A nanobody against ribosomal silencing factor RsfS

The starting design was a 118-residue nanobody modelled against RsfS from Deferribacterales, with its CDR loops lying across the target's strands and neighbouring helices. All structures and binding changes described here came from computation, with nothing measured at the bench.

Target sequence: MAEDTLLKDIVQFLDDKKAEHIEIYKIAEKSSLADYLVIATANSNTHANSLADFILHELKGKKIEPQGLDGYRVSKWICIDFGYILLNIMCEDERNYYNLESIWGGCTKIDASQFIEAPQKQN

Starting nanobody: EVQLQESGGGLVQAGGSLRLSCAASGSIAGYLTVGWYRQAPGKQREVVAVIVGSLQIIYVDSVKGRFTISRDNAKNTVYLQMNSLKPEDTAVYYCNVRNSGDDPTDEWGKGTLVTVSS

Numbering runs sequentially along each chain, without an antibody scheme. The binder's Leu32 and Thr33 in CDR1 and Val52 in CDR2 gathered around the target's Trp77. Further along CDR2, Ser54, Leu55 and Gln56 lay over the strands, hydrogen bonding to target Asp70 and Asn88. In CDR3, Arg98 formed a salt bridge with the target's helical Glu94 and leaned against its Tyr97 and Tyr98, while binder Ser100 paired backbones with target Lys76. Each mutant was made from the current lead and compared with it.

The first mutant, p.Asp102Glu in CDR3, left predicted affinity about the same. The aspartate had hydrogen bonded to target Asn45, whereas the longer glutamate only grazed it, suggesting that this bond mattered little. The starting design remained the lead.

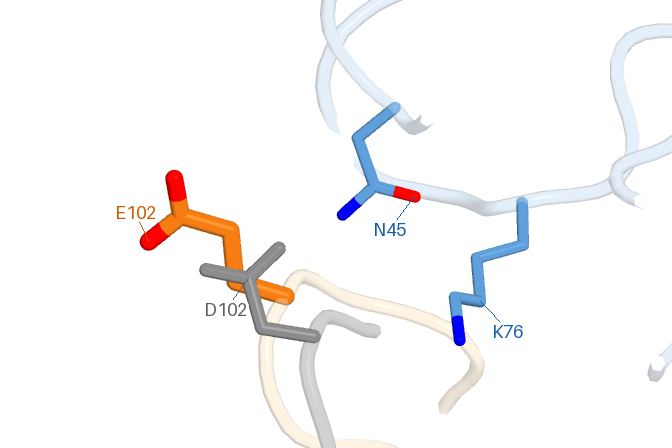
The p.Asp102Glu mutation near target Asn45 and Lys76, with the old side chain gray, the new one orange and target residues blue. Each close-up shows one of several predicted models, with close polar atoms joined by dashes; the text goes by what most predictions agree on, which may be fewer bonds.

With p.Val52Ile in CDR2, predicted binding was weaker. Valine had rested against target Trp77, and the mutant could not be placed reliably. There may have been no room for another carbon, but no contacts were available to confirm that. Valine stayed.

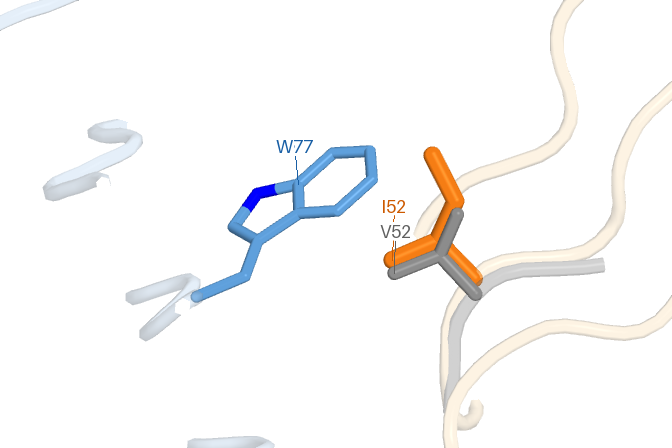
The p.Val52Ile mutation beside target Trp77.

Combining p.Leu55Ile in CDR2 with p.Gly101Gln in CDR3 increased predicted affinity. Isoleucine covered the same target patch as leucine, Gly68 to Asp70 plus Cys79 and Asp81, and kept the backbone hydrogen bond to Asp70. Glutamine, like glycine, hardly met the target. Binder Asp102 settled against target Asn45, while Ser100 eased away from target Glu94. These small shifts did not clearly explain the gain, and the pair was carried forward together.

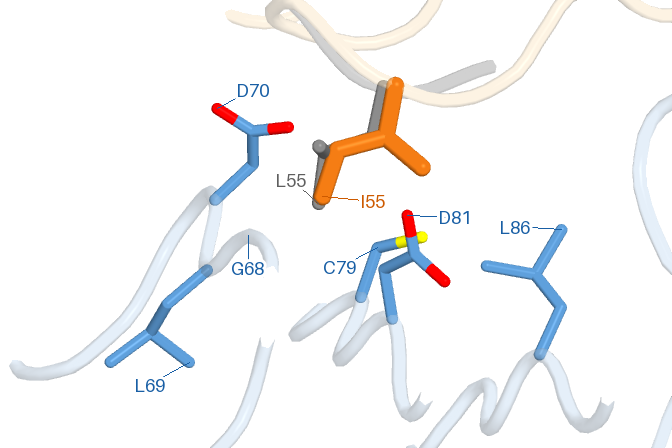
The p.Leu55Ile mutation among target Gly68, Leu69, Asp70, Cys79, Asp81 and Leu86.

Computed binding held steady with p.Gln101Thr. Both side chains merely brushed the target loop around Val74 and Lys76, so there was probably little to gain or lose. Glutamine was retained.

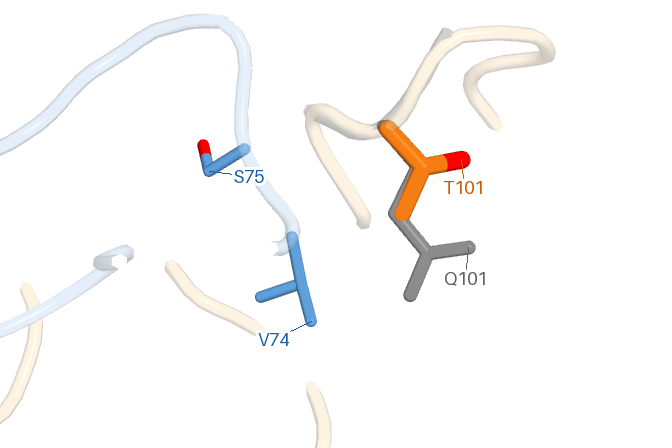
The p.Gln101Thr mutation near target Val74 and Ser75.

In CDR1, p.Leu32Ile decreased predicted affinity. In the current lead, leucine lay against target Asp70 and Trp77; isoleucine met Ser75 instead. Binder Ser100 also lost a backbone hydrogen bond to target Ser75. Branching closer to the backbone apparently suited the space beside Trp77 less well, and the mutation was dropped.

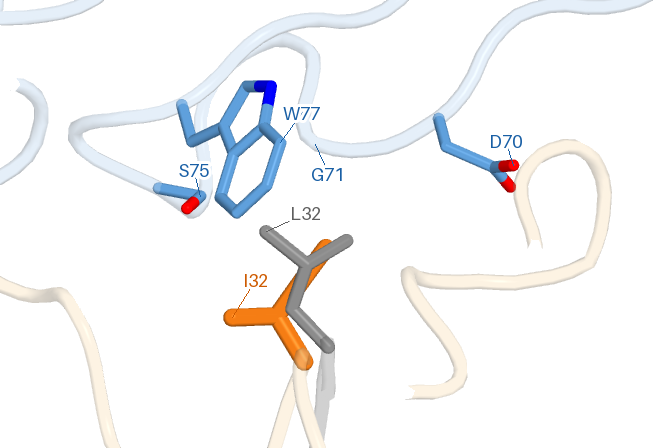
The p.Leu32Ile mutation with target Asp70, Gly71, Ser75 and Trp77.

Computed binding went down sharply with p.Arg98Asn in CDR3, which was also discarded. Arginine had offered both a positive charge to target Glu94 and a long, flat-ended side chain to Tyr97 and Tyr98. The mutant's placement was uncertain, but short, neutral asparagine would be expected to replace neither.

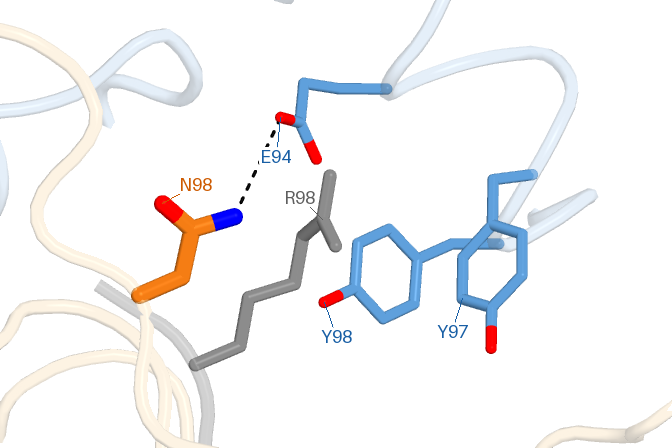
The p.Arg98Asn mutation facing target Glu94, Tyr97 and Tyr98.

The pair p.Ile58Phe in CDR2 and p.Pro104Gln in CDR3 gave weaker predicted binding. Phenylalanine kept isoleucine's contacts with target Trp77, Leu100 and Ile103 and added Trp104. Glutamine hydrogen bonded to target Asp93, where proline had made only glancing contacts nearby. However, binder Ser100 lost its bond to target Ser75, and Asp102 its packing against target Asn45. A disturbed CDR3 may have outweighed the additions, though neither mutation could be blamed individually. Neither was kept.

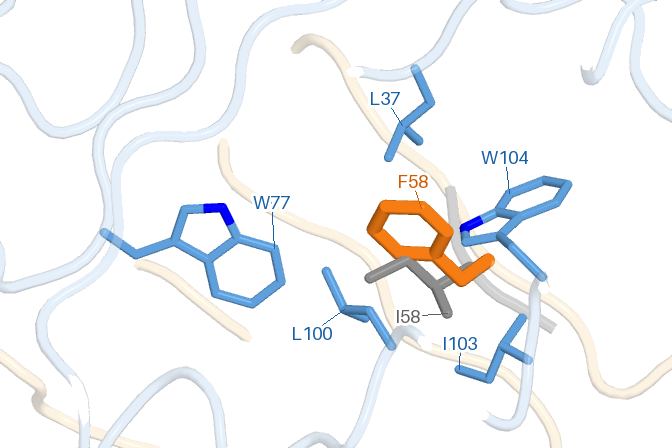
The p.Ile58Phe mutation among target Leu37, Trp77, Leu100, Ile103 and Trp104.

When p.Leu32Tyr was combined with p.Asp102Glu, computed binding went up, giving a new lead. Tyrosine preserved leucine's contacts with target Asp70 and Trp77, extended to Gly71 and Ser75, and hydrogen bonded to the Trp77 backbone. Glutamate held on to target Asn45 but lost the backbone bond to Lys76. Since p.Asp102Glu alone had been neutral in the starting design, the ring and its hydroxyl were the likelier source of the gain.

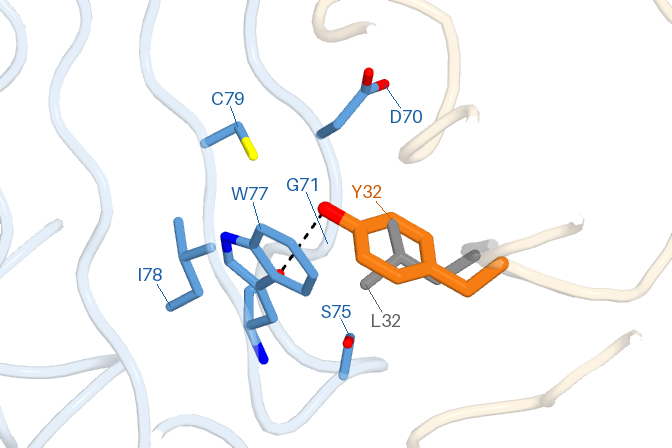
The p.Leu32Tyr mutation with target Asp70, Gly71, Ser75 and Trp77.

Predicted binding was stronger with p.Ser100Asn in CDR3, and this mutant became the lead. Asparagine maintained serine's hydrogen bonds to target Ser75, Lys76 and Glu94 and added one to Tyr98, plausibly because its amide reached further. Binder Tyr32 gained a bond to the target's Asp70 backbone, and framework Tyr37 and Val47 met target Tyr97 and Tyr98, respectively. In exchange, binder Thr33 and Arg98 stopped packing against target Tyr98, and Glu102 lost its bond to target Asn45.

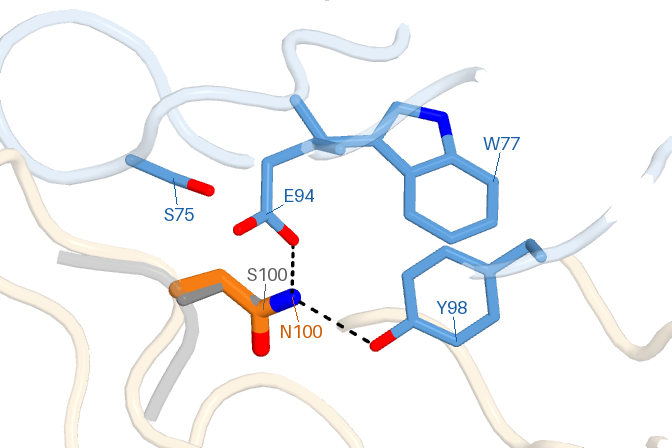
The p.Ser100Asn mutation with target Ser75, Trp77, Glu94 and Tyr98.

On this background, p.Gln101Thr again made no appreciable difference to predicted affinity. Either residue only skimmed the target loop, although the framework contacts with the target's tyrosines disappeared. The lead was unchanged.

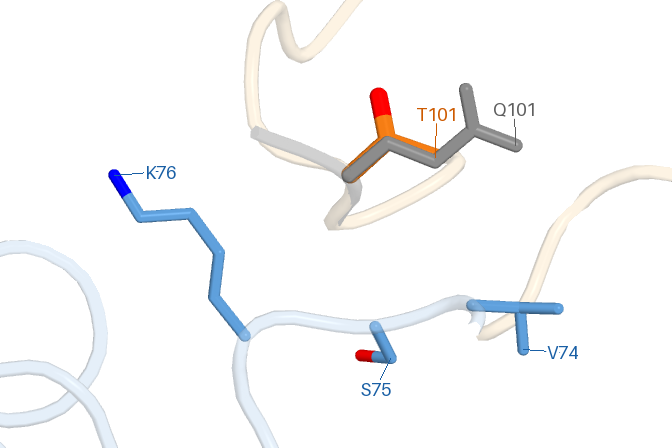
The p.Gln101Thr mutation near target Val74, Ser75 and Lys76.

The p.Tyr32Arg mutant showed a large decrease in predicted affinity and was set aside. Arginine made a salt bridge with target Asp70 and still bonded to the Trp77 backbone, but no longer lay against Trp77 as tyrosine had. Neighbouring binder Thr33 lost both its contact with target Trp77 and its hydrogen bond to target Tyr98. Charge pairing was apparently poor compensation for close packing around the tryptophan.

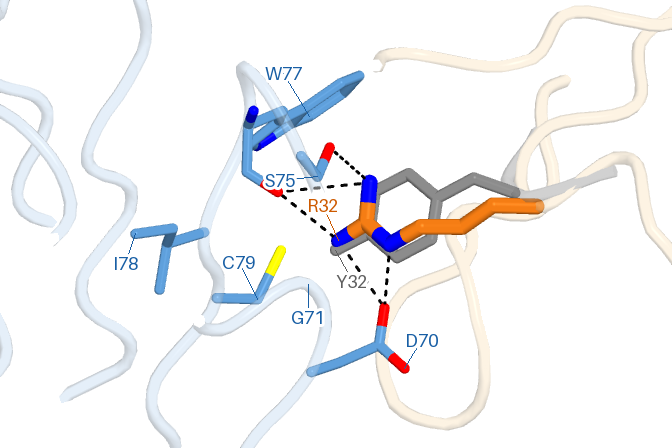
The p.Tyr32Arg mutation with target Asp70, Gly71, Ser75 and Trp77.

Together, p.Tyr32Trp, p.Thr33Ser, p.Ile55Val and p.Gln56Lys made predicted binding far weaker. The original CDR1 pair had flanked target Trp77, while the CDR2 pair had covered the strands and bonded to target Asp70 and Asn88. No dependable binding arrangement emerged, so the loss could not be traced to any one mutation. All were discarded.

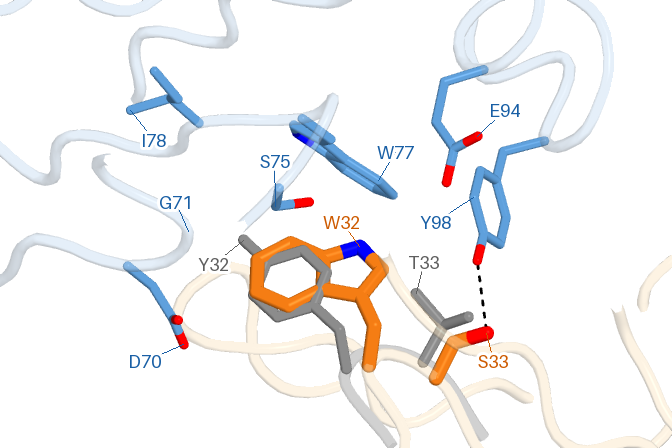
The p.Tyr32Trp and p.Thr33Ser mutations with target Asp70, Ser75, Trp77, Glu94 and Tyr98.

Computed binding fell steeply with p.Thr33Gly and p.Arg98Ile, leaving the lead in place. Glycine lost threonine's hold on target Trp77 and Tyr98. Isoleucine found nonpolar contacts with those same rings but gave up arginine's contacts with target Glu94 and Tyr97. This fitted the earlier suggestion that the salt bridge mattered, although glycine could also have contributed.

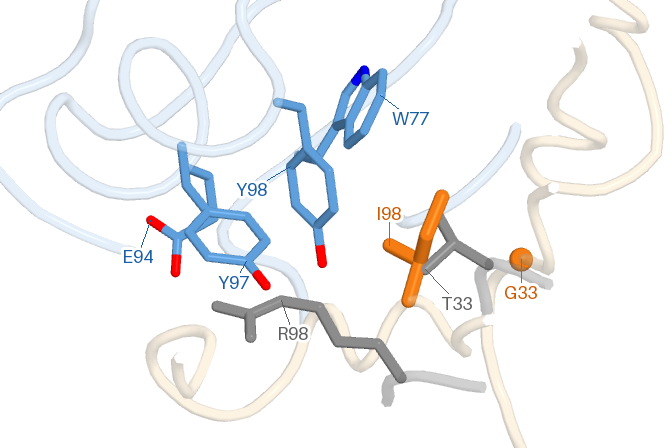
The p.Arg98Ile and p.Thr33Gly mutations with target Trp77, Glu94, Tyr97 and Tyr98.

Predicted affinity increased with p.Ser54Thr and p.Ile57Thr in CDR2 plus p.Gln101Gly and p.Asp103Glu in CDR3, and all were carried forward. Threonine at 54 kept serine's side-chain and backbone hydrogen bonds to target Asp70. Before and after, binder positions 57 and 101 made only fleeting contact with the target, and 103 made no consistent contact. The contacts offered no explanation for the improvement.

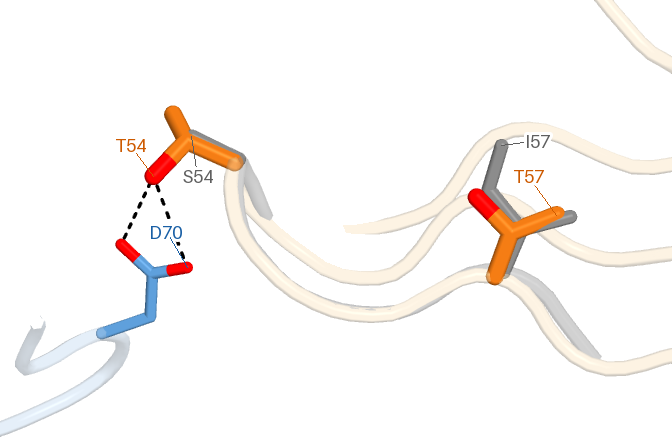
The p.Ser54Thr and p.Ile57Thr mutations with target Asp70.

With p.Glu102Tyr, computed binding was essentially unchanged. Glutamate had only grazed target Asn45 and Lys76, whereas tyrosine rested against Asn45, Val74 and Ser75 and hydrogen bonded to Asn49. Binder Gln56 meanwhile lost contact with target Cys79. Extra contacts at this edge seemed to buy little, and glutamate stayed.

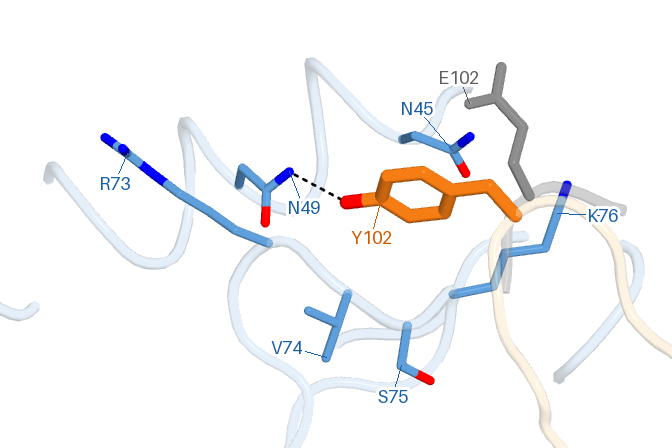
The p.Glu102Tyr mutation with target Asn45, Asn49, Val74, Ser75 and Lys76.

The best design overall therefore carried p.Leu32Tyr, p.Ser54Thr, p.Leu55Ile, p.Ile57Thr, p.Ser100Asn, p.Asp102Glu and p.Asp103Glu, with Gly101 restored. Its predicted binding was far stronger than the start's, and its interface was modelled with confidence. The framework contributed too, with binder Asp61 forming a salt bridge to target Lys30 and binder Lys64 lying against target Ile103 and Trp104.

Final nanobody: EVQLQESGGGLVQAGGSLRLSCAASGSIAGYYTVGWYRQAPGKQREVVAVIVGTIQTIYVDSVKGRFTISRDNAKNTVYLQMNSLKPEDTAVYYCNVRNNGEEPTDEWGKGTLVTVSS

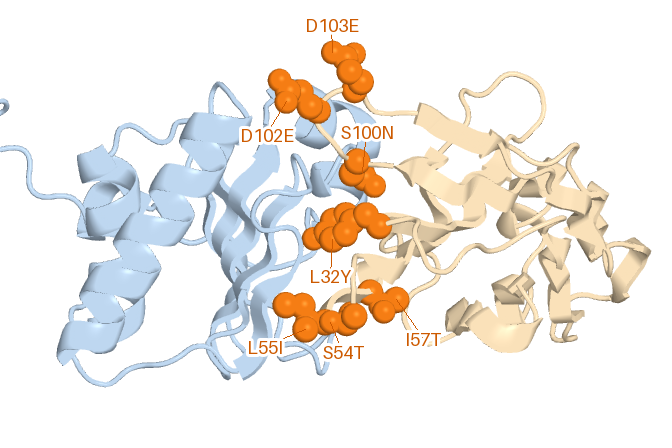
The final complex, with the target pale blue, the binder pale orange and side chains that differ from the start as orange spheres.

For this target, the predictions favored a close fit around Trp77, supplied by a binder tyrosine at 32 that also bonded to the target backbone, threonine at 33 and compact valine at 52. Facing the helix that bears Glu94, Tyr97 and Tyr98, they favored long, positive arginine at binder position 98 and the asparagine amide at 100. Over the strands, the leads kept a small hydroxyl side chain at 54 for target Asp70, an aliphatic one at 55 and glutamine at 56 for target Asn88, though these were never varied alone. Binder positions 101 and 102 were tolerant. The predictions argued against isoleucine or arginine at 32, enlarging Val52 to isoleucine, removing the charge at 98, and adding contacts at the expense of those around target Trp77 and Ser75.